# A nanobody against a DnaA C-terminal domain-containing protein

The target is a protein from Flavilitoribacter nigricans annotated as containing the C-terminal domain of the chromosomal replication initiator DnaA. The binder is a 120-residue nanobody, numbered sequentially rather than by an antibody scheme.

Target sequence: MKSKSISKWIFSAGGFKPCAAGTFQKNRSMKDKQVIEELRGIEKQIADLRFRLSDNKQRYLGRLAEIICEVFNITEEQLTGPERNPEYTDARFAFSFFARKHFTWKEIGEALGDRDHSTAKYQHTRYLELHGTDLVFTQKADQVQAKITEYEYE

Starting nanobody: QVQLQESGGGLVQAGGSLRLSCAASGRTLSINIMAWFRQTPGKEREFVAAIERLLGDTLYADSVKGRLTISRGNAKNTVSLQMNVLKPDDTAVYYCAAKKSARSEDYDYWGQGTQVTVSS

The predicted pose of the binder on its target:
């Protein structure tokens, strides 16, 4: 199976070219050279997989932020900013809950304006306390869930 | 919807060091890759270095390996380019760039550029 190397796309303002496949050679010096080239090929494949994994997670994070801001009628600056208005804090609770599916507490805190991991965990707990208890919060949370579900099946 | 602002350029003697910074603002949660490019007059823009947001993986052009280091900055949504053992050949306008997807062929956002001049 042939797939386009994702590293080509990272370099694309004048472009990194993919490495050419090496031909195996039989002498001892060429055997070492071929092992080195094989190792470089494996390293590139690992890097491509890591970029692919990260890309999928980052696209989810960007879409989630978009949905949260839409449903809670706030800006991304308000979502990630320091103000503690109920609209903003409620949005951060939802963000932490839905981001937890794919992200660590540290990653969530960092995304929310370099907040600490314990803040992200607290916000997730607040989501659980409010969902099903506070009517307005639950309605917004359910709207977020619906839009996330739609995104995931696209 | 993303703005990139470079800083830290200037004049430096050969063998010296300089640290460039790029700050992203706006809808930064959608950015996956941030990168540095450079361009000298009459030549095409040249890739220098890139850093991936989530895992922190880096990539470098062969021409700069060991001398230039891309890293996350201390400030929110900032990347830095530490430039050591500078040569006159490193003289260029350095551009910060960002893209939403590692799978996109082109960078989506570009800064205005910052001039780096290395004198002999």
């Amino acid at each position: 199976m042939k797939s386009k190397s994702i590293s080509k796309w990272i370099f694309s303002a004048g472009g990194f070219k993919p490495c050419a496949a090496g031909t195996f050679q039989k002498n001892r010096s060429m055997k070492d050279k071929q092992v080195i080239e094989e190792l470089r090929g494996i390293e590139k494949q690992i890097a491509d997989l890591r970029f692919r994994l990260s890309d999928n997670k980052q696209r989810y994070l960007g879409r989630l932020a978009e949905i949260i801001c839409e449903v809670f009628n706030i800006t991304e600056e308000q979502l990630t900013g320091p103000e503690r208005n109920p609209e903003y804090t409620d949005a951060r609770f939802a963000f932490s809950f839905f981001a937890r599916k794919h992200f660590t507490w540290k990653e969530i805190g960092e995304a929310l304006g370099d907040r600490d991991h314990s803040t992200a965990k607290y916000q997730h707990t607040r989501y659980l306390e409010l969902h099903g208890t506070d009517l307005v919060f639950t309605q917004k949370a359910d709207q977020v869930q619906a839009k996330i579900t739609e995104y995931e099946y696209e | 919807q993303v703005q990139l602002q470079e800083s830290g350029g200037g004049l430096v003697q050969a063998g010296g060091s300089l640290r460039l910074s790029c700050a992203a603002s706006g809808r930064t949660l959608s950015i996956n890759i941030m990168a540095w490019f450079r361009q000298t007059p009459g030549k095409e823009r040249e890739f220098v270095a890139a850093i991936e947001r989530l895992l922190g993986d880096t990539l470098y052009a062969d021409s700069v390996k060991g001398r230039l280091t891309i890293s996350r900055g201390n400030a929110k949504n900032t990347v830095s380019l530490q430039m050591n053992v500078l040569k006159p050949d490193d003289t260029a306008v350095y551009y910060c760039a960002a893209k939403k997807s590692a799978r996109s062929e082109d960078y989506d956002y570009w800064g205005q550029g910052t001039q780096v001049t290395v004198s002999s």

The site is mostly helical, centred on a stretch that presents target Arg50, Phe51, Ser54, Asp55 and Gln58. Initially CDR2 lies against Arg50, Phe51 and Ser54, CDR3 meets Asp55, and CDR1 reaches from Gln58 to Glu66 and Glu76. All structures and changes in binding described here are computed, not measured. Each design is compared with the parent sequence, the best found up to that point.

## 1. S101I

The S101I mutation is predicted to hurt binding. In CDR3, Ser101 hydrogen-bonds to target Asp55, which an isoleucine side chain cannot do. The variant has no reliable pose, so that bond may matter in this setting.

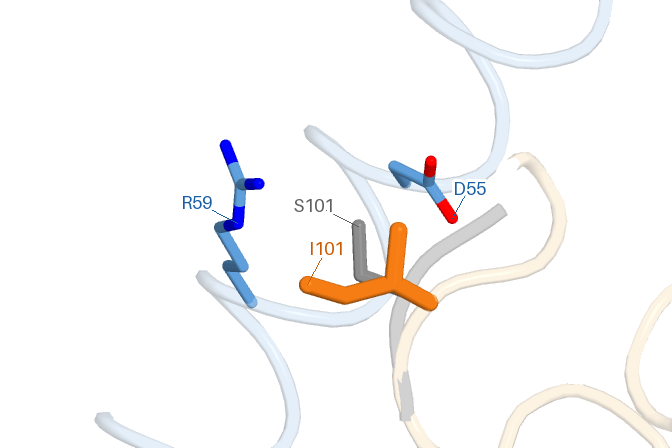
S101I beside target Asp55 and Arg59, with the old side chain gray, the new one orange and target residues blue. In every panel, a dashed line is a polar contact in that particular model; the description keeps to bonds found in a majority of the models.

## 2. A50F

Set against the parent sequence, the A50F variant is predicted to bind far more weakly. Ala50 in CDR2 makes no consistent target contact, and the phenylalanine variant cannot be placed with confidence. The ring may be too bulky here.

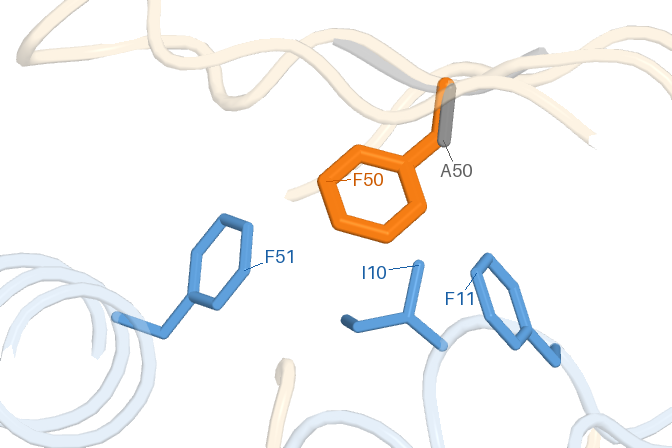
A50F laid onto the parent's pose, with target Ile10, Phe11 and Phe51.

## 3. D106V

Introduce D106V and the predicted result is a decline in binding. Asp106 in CDR3 has no stable contact with the target, and the variant's pose is uncertain. The contacts do not explain the loss.

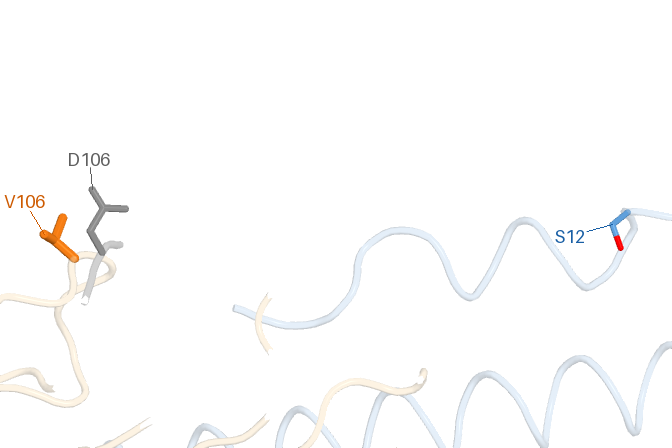
D106V near target Ser12.

## 4. I31L

With I31L, the modelled affinity is essentially conserved. Ile31 in CDR1 makes a backbone hydrogen bond to target Gln58, whereas leucine only grazes that residue. Binder Arg27 also stops packing against target Glu66. Neither loss appears costly, but the parent sequence stays.

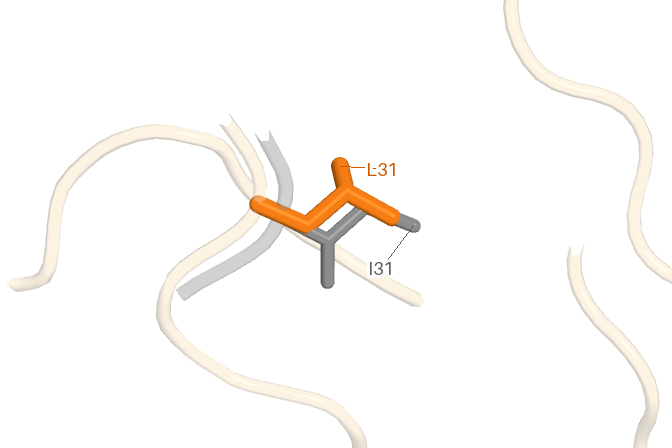
I31L, with no target residue close enough to be drawn.

## 5. L55R and D57Y

Together, L55R and D57Y are expected to make the binder more potent. In CDR2, Leu55 rests on target Arg50 and Ser54. Arginine instead packs against target Leu53 and hydrogen-bonds to Ser54, despite the like charge of target Lys57 nearby. Tyr57 gives up the aspartate's salt bridge to target Arg50 but still packs against Arg50 and Phe51, a surface well suited to an aromatic ring.

The pose shifts, bringing binder Ala50 onto target Phe51 and binder Asp62 into a salt bridge with target Lys44. Neither mutation can be credited alone, and both are carried forward.

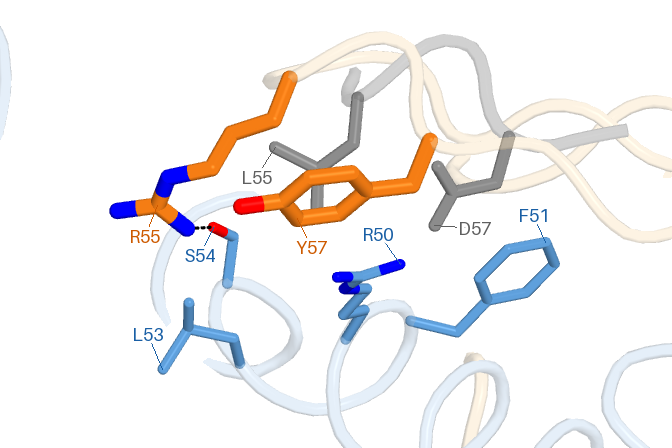
L55R and D57Y with target Arg50, Phe51, Leu53 and Ser54.

## 6. N32G

The N32G mutation helps predicted binding. Asn32 in CDR1 hydrogen-bonds to target Asp55 and packs against Gln58, while glycine keeps only a faint contact with Gln58. Removing the side chain may let its neighbours settle closer: binder Leu29 gains a backbone hydrogen bond to Gln58, and binder Ser101 and Arg103 pack against target Arg59 and Asp55, respectively.

Binder Arg27 loses its salt bridge to target Glu66, and binder Arg53 its packing on Gln58. Gly32 joins the parent sequence.

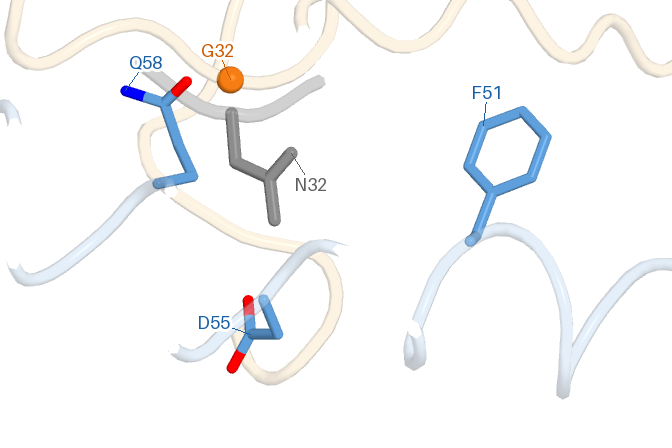
N32G with target Phe51, Asp55 and Gln58.

## 7. I31N and R53S

The variant bearing I31N and R53S is computed to be far inferior to its parent. Ile31 now only brushes target Gln58, and Arg53 in CDR2 only brushes Gln58 and Leu61, yet replacing both leaves no dependable pose. They may support the loops, but such light contacts neither explain the loss nor show which mutation causes it.

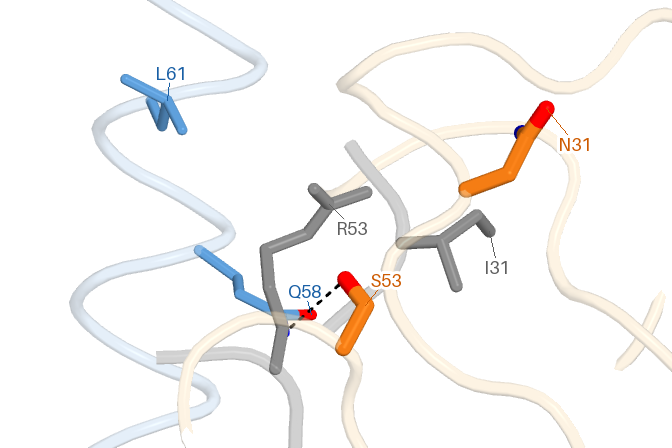
I31N and R53S with target Gln58 and Leu61.

## 8. S101I

Introduce S101I into the present parent and predicted binding improves greatly. Serine hydrogen-bonds to target Asp55 and packs against Arg59. Isoleucine packs across Asp55, Gln58 and Arg59, whose side-chain carbons can accommodate a nonpolar partner. Binder Arg103 gains a backbone hydrogen bond to Asp55 and loses a hydrogen bond to target Asn56.

The same mutation was unfavourable in design 1, so its effect depends on the intervening changes. Perhaps Gly32 makes room, although this is not tested separately. Ile101 is carried forward.

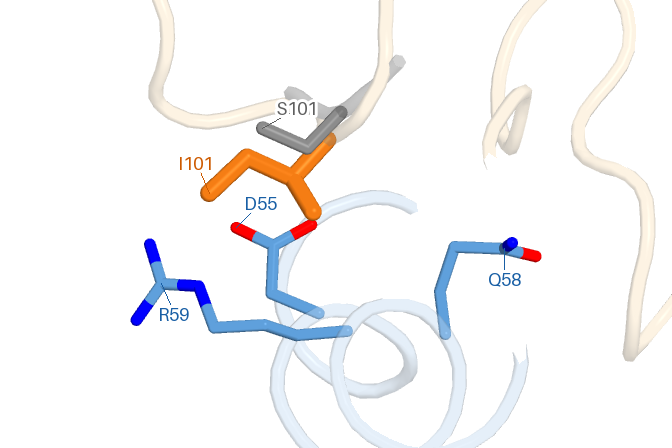
S101I with target Asp55, Gln58 and Arg59.

## 9. T28I and I101S

With T28I and I101S, the modelled affinity is severely compromised. In CDR1, Ile28 keeps the backbone hydrogen bond to target Glu76 but loses threonine's additional one. Ser101 trades broad packing for a hydrogen bond to target Asp55, and binder Arg103 loses its backbone bond there. Binder Arg27 regains its salt bridge to target Glu66.

Undoing design 8 could account for the decline by itself, leaving the effect of T28I unknown.

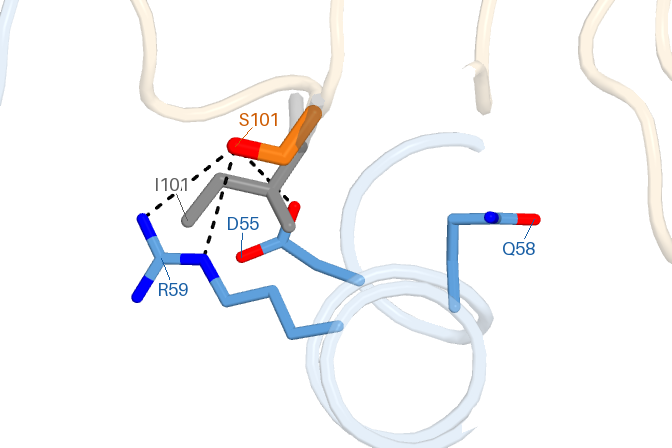
I101S with target Asp55, Gln58 and Arg59.

## 10. A102T

A102T is expected to make the binder much less potent. Ala102 in CDR3 packs against target Phe51 and Arg52 while its backbone hydrogen-bonds to Asp55. Threonine yields no trustworthy pose, suggesting that the space fits a methyl group but not a branched side chain.

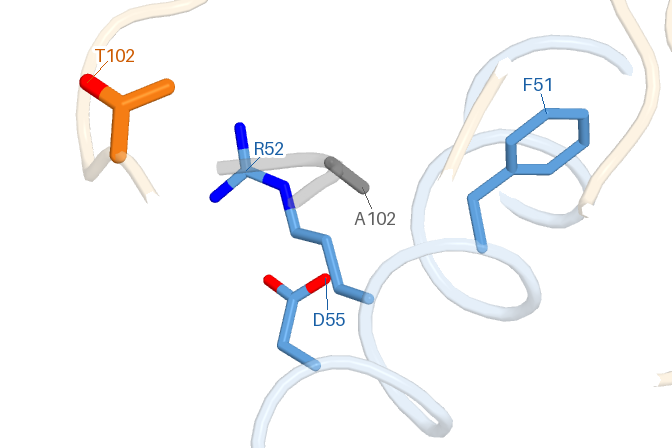
A102T laid onto the parent's pose, with target Phe51, Arg52 and Asp55.

## 11. T58V

The T58V mutation is about neutral for predicted binding. Threonine and valine have similar shapes, and at this CDR2 position both merely skim target Phe51. The hydroxyl seems to add little, and the parent sequence is unchanged.

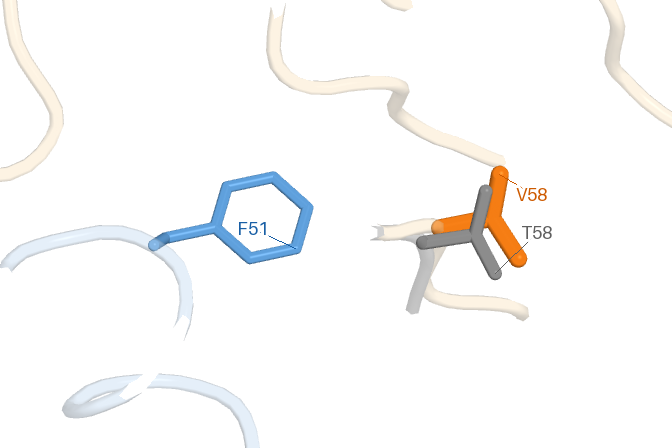
T58V beside target Phe51.

## 12. A102N

Compared with its parent, the A102N variant shows far poorer modelled binding. No reliable pose emerges when an amide replaces the methyl lying against target Phe51 and Arg52. As with threonine, added bulk and polarity are plausible causes.

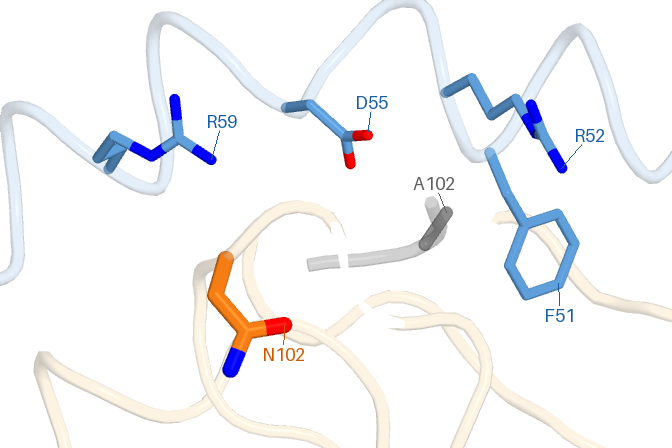
A102N laid onto the parent's pose, with target Phe51, Arg52, Asp55 and Arg59.

## 13. Y57R

Introduce Y57R and predicted binding falls steeply. Tyr57 packs against target Arg50 and Phe51, whereas the arginine variant cannot be confidently placed. Both aspartate and tyrosine are accommodated here, so repulsion from Arg50 is a likely contributor.

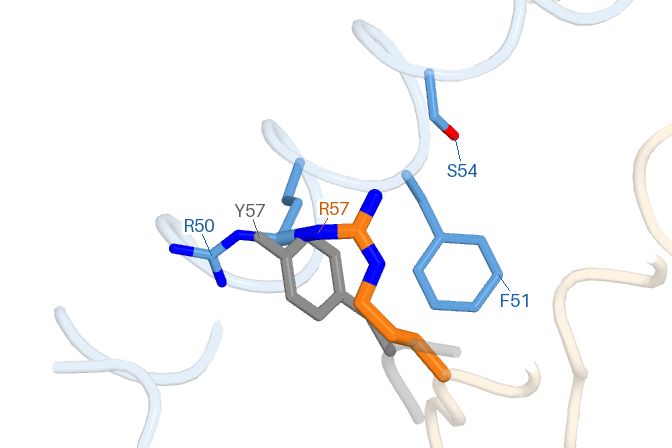
Y57R with target Arg50, Phe51 and Ser54.

## 14. A102K

With A102K, the computed affinity is badly compromised. Alanine's fit against target Phe51, Arg52 and Asp55 again gives way to an uncertain pose. Lysine could in principle pair with Asp55, but its length, and its charge beside Arg52, probably count against it.

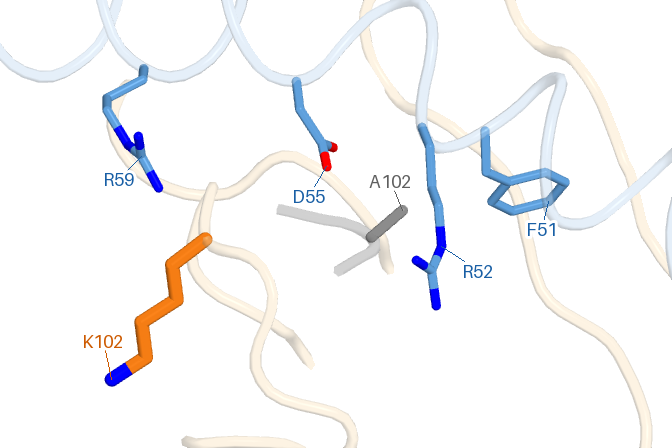
A102K laid onto the parent's pose, with target Phe51, Arg52, Asp55 and Arg59.

## 15. G26K

G26K is expected to leave the binder far less potent. Gly26 in CDR1 lightly touches target Glu76, but lysine finds no steady partner, and the pose shifts. Binder Thr28 and Leu29 lose backbone hydrogen bonds to target Glu76 and Gln58, respectively, and binder Leu54 leaves target Lys57.

New contacts, from binder Arg27 to target Asp114, Leu29 to target Phe95 and Glu52 to target Gln58, do not compensate. Glycine may permit a loop shape that lysine disfavours.

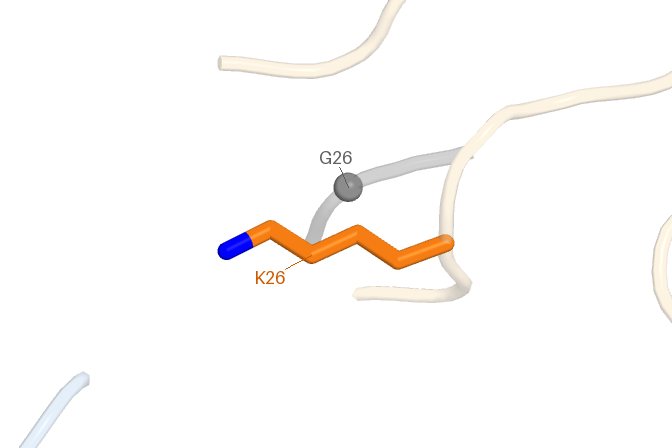
G26K, with the old binder laid onto the new pose and no target residue close enough to be drawn.

## 16. K100F and A102S

The K100F and A102S pair greatly hurts predicted binding. In CDR3, Lys100 grazes target Gln58, while phenylalanine makes no lasting contact. Ser102 loses alanine's packing on target Phe51 and Arg52, and its backbone bond moves from Asp55 to Arg59.

In the shifted pose, binder Arg103 loses its backbone bond to Asp55, while binder Arg27, Phe37 and Lys99 meet target Glu66, Trp9 and Ile6, respectively. The result fits the sensitivity of position 102, but K100F may also contribute.

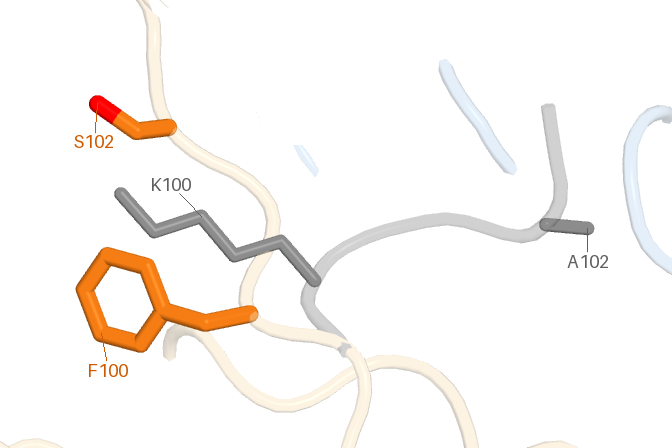
K100F and A102S, with the old binder laid onto the new pose and no target residue close enough to be drawn.

## 17. L54W

The L54W variant is about level with its parent in predicted binding. Leu54 in CDR2 packs against target Ser54, Lys57, Gln58 and Phe103. Tryptophan hydrogen-bonds to Gln58, keeps the other contacts and reaches target Leu61 and Glu107.

The pose shifts: binder Arg27, Leu29 and Ser30 gain contacts with target Glu66, Leu61 and Gln58, respectively, while binder Thr28 and Glu52 lose hydrogen bonds to target Glu76 and Ser54. Gains and losses appear to cancel, and leucine stays.

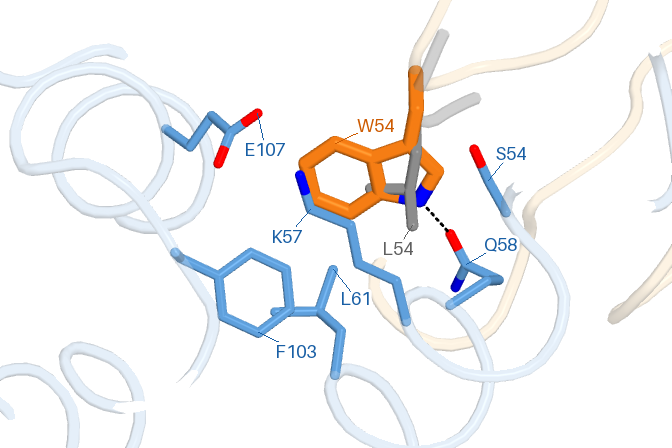
L54W with target Ser54, Lys57, Gln58, Leu61, Phe103 and Glu107.

## What the target asks of a binder

The best sequence is design 8, carrying N32G, L55R, D57Y and S101I. It is predicted to bind far better than the starting nanobody, with a confidently modelled interface.

Final nanobody: QVQLQESGGGLVQAGGSLRLSCAASGRTLSIGIMAWFRQTPGKEREFVAAIERLRGYTLYADSVKGRLTISRGNAKNTVSLQMNVLKPDDTAVYYCAAKKIARSEDYDYWGQGTQVTVSS

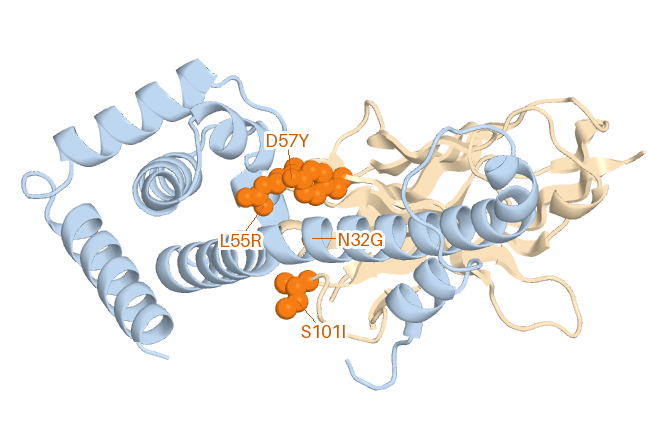
The final complex, with the target pale blue, the binder pale orange and side chains that differ from the start as orange spheres.

The predictions favour close packing along the target helix from Arg50 to Arg59. Binder Ile33, Ala50, Glu52, Tyr57, Leu59 and Ala102 surround target Phe51. Tyrosine at binder position 57 is favoured together with arginine at 55, which hydrogen-bonds to target Ser54. Binder position 54 accepts leucine or tryptophan.

Target Asp55 is held by backbone hydrogen bonds from binder Ala102 and Arg103. Beside them, nonpolar Ile101 is preferred to serine, but only in the background containing Gly32, Arg55 and Tyr57. At the margins, binder Thr28 and Leu29 engage target Glu76, and framework Asp62 and Arg72 form salt bridges with target Lys44 and Asp114.

The predictions argue against enlarging binder Ala102, placing a bulky ring at 50, putting positive charge at 57 or replacing Gly26 with lysine. They also advise caution with Asp106 and the Ile31 and Arg53 pair, whose importance is not evident from their contacts.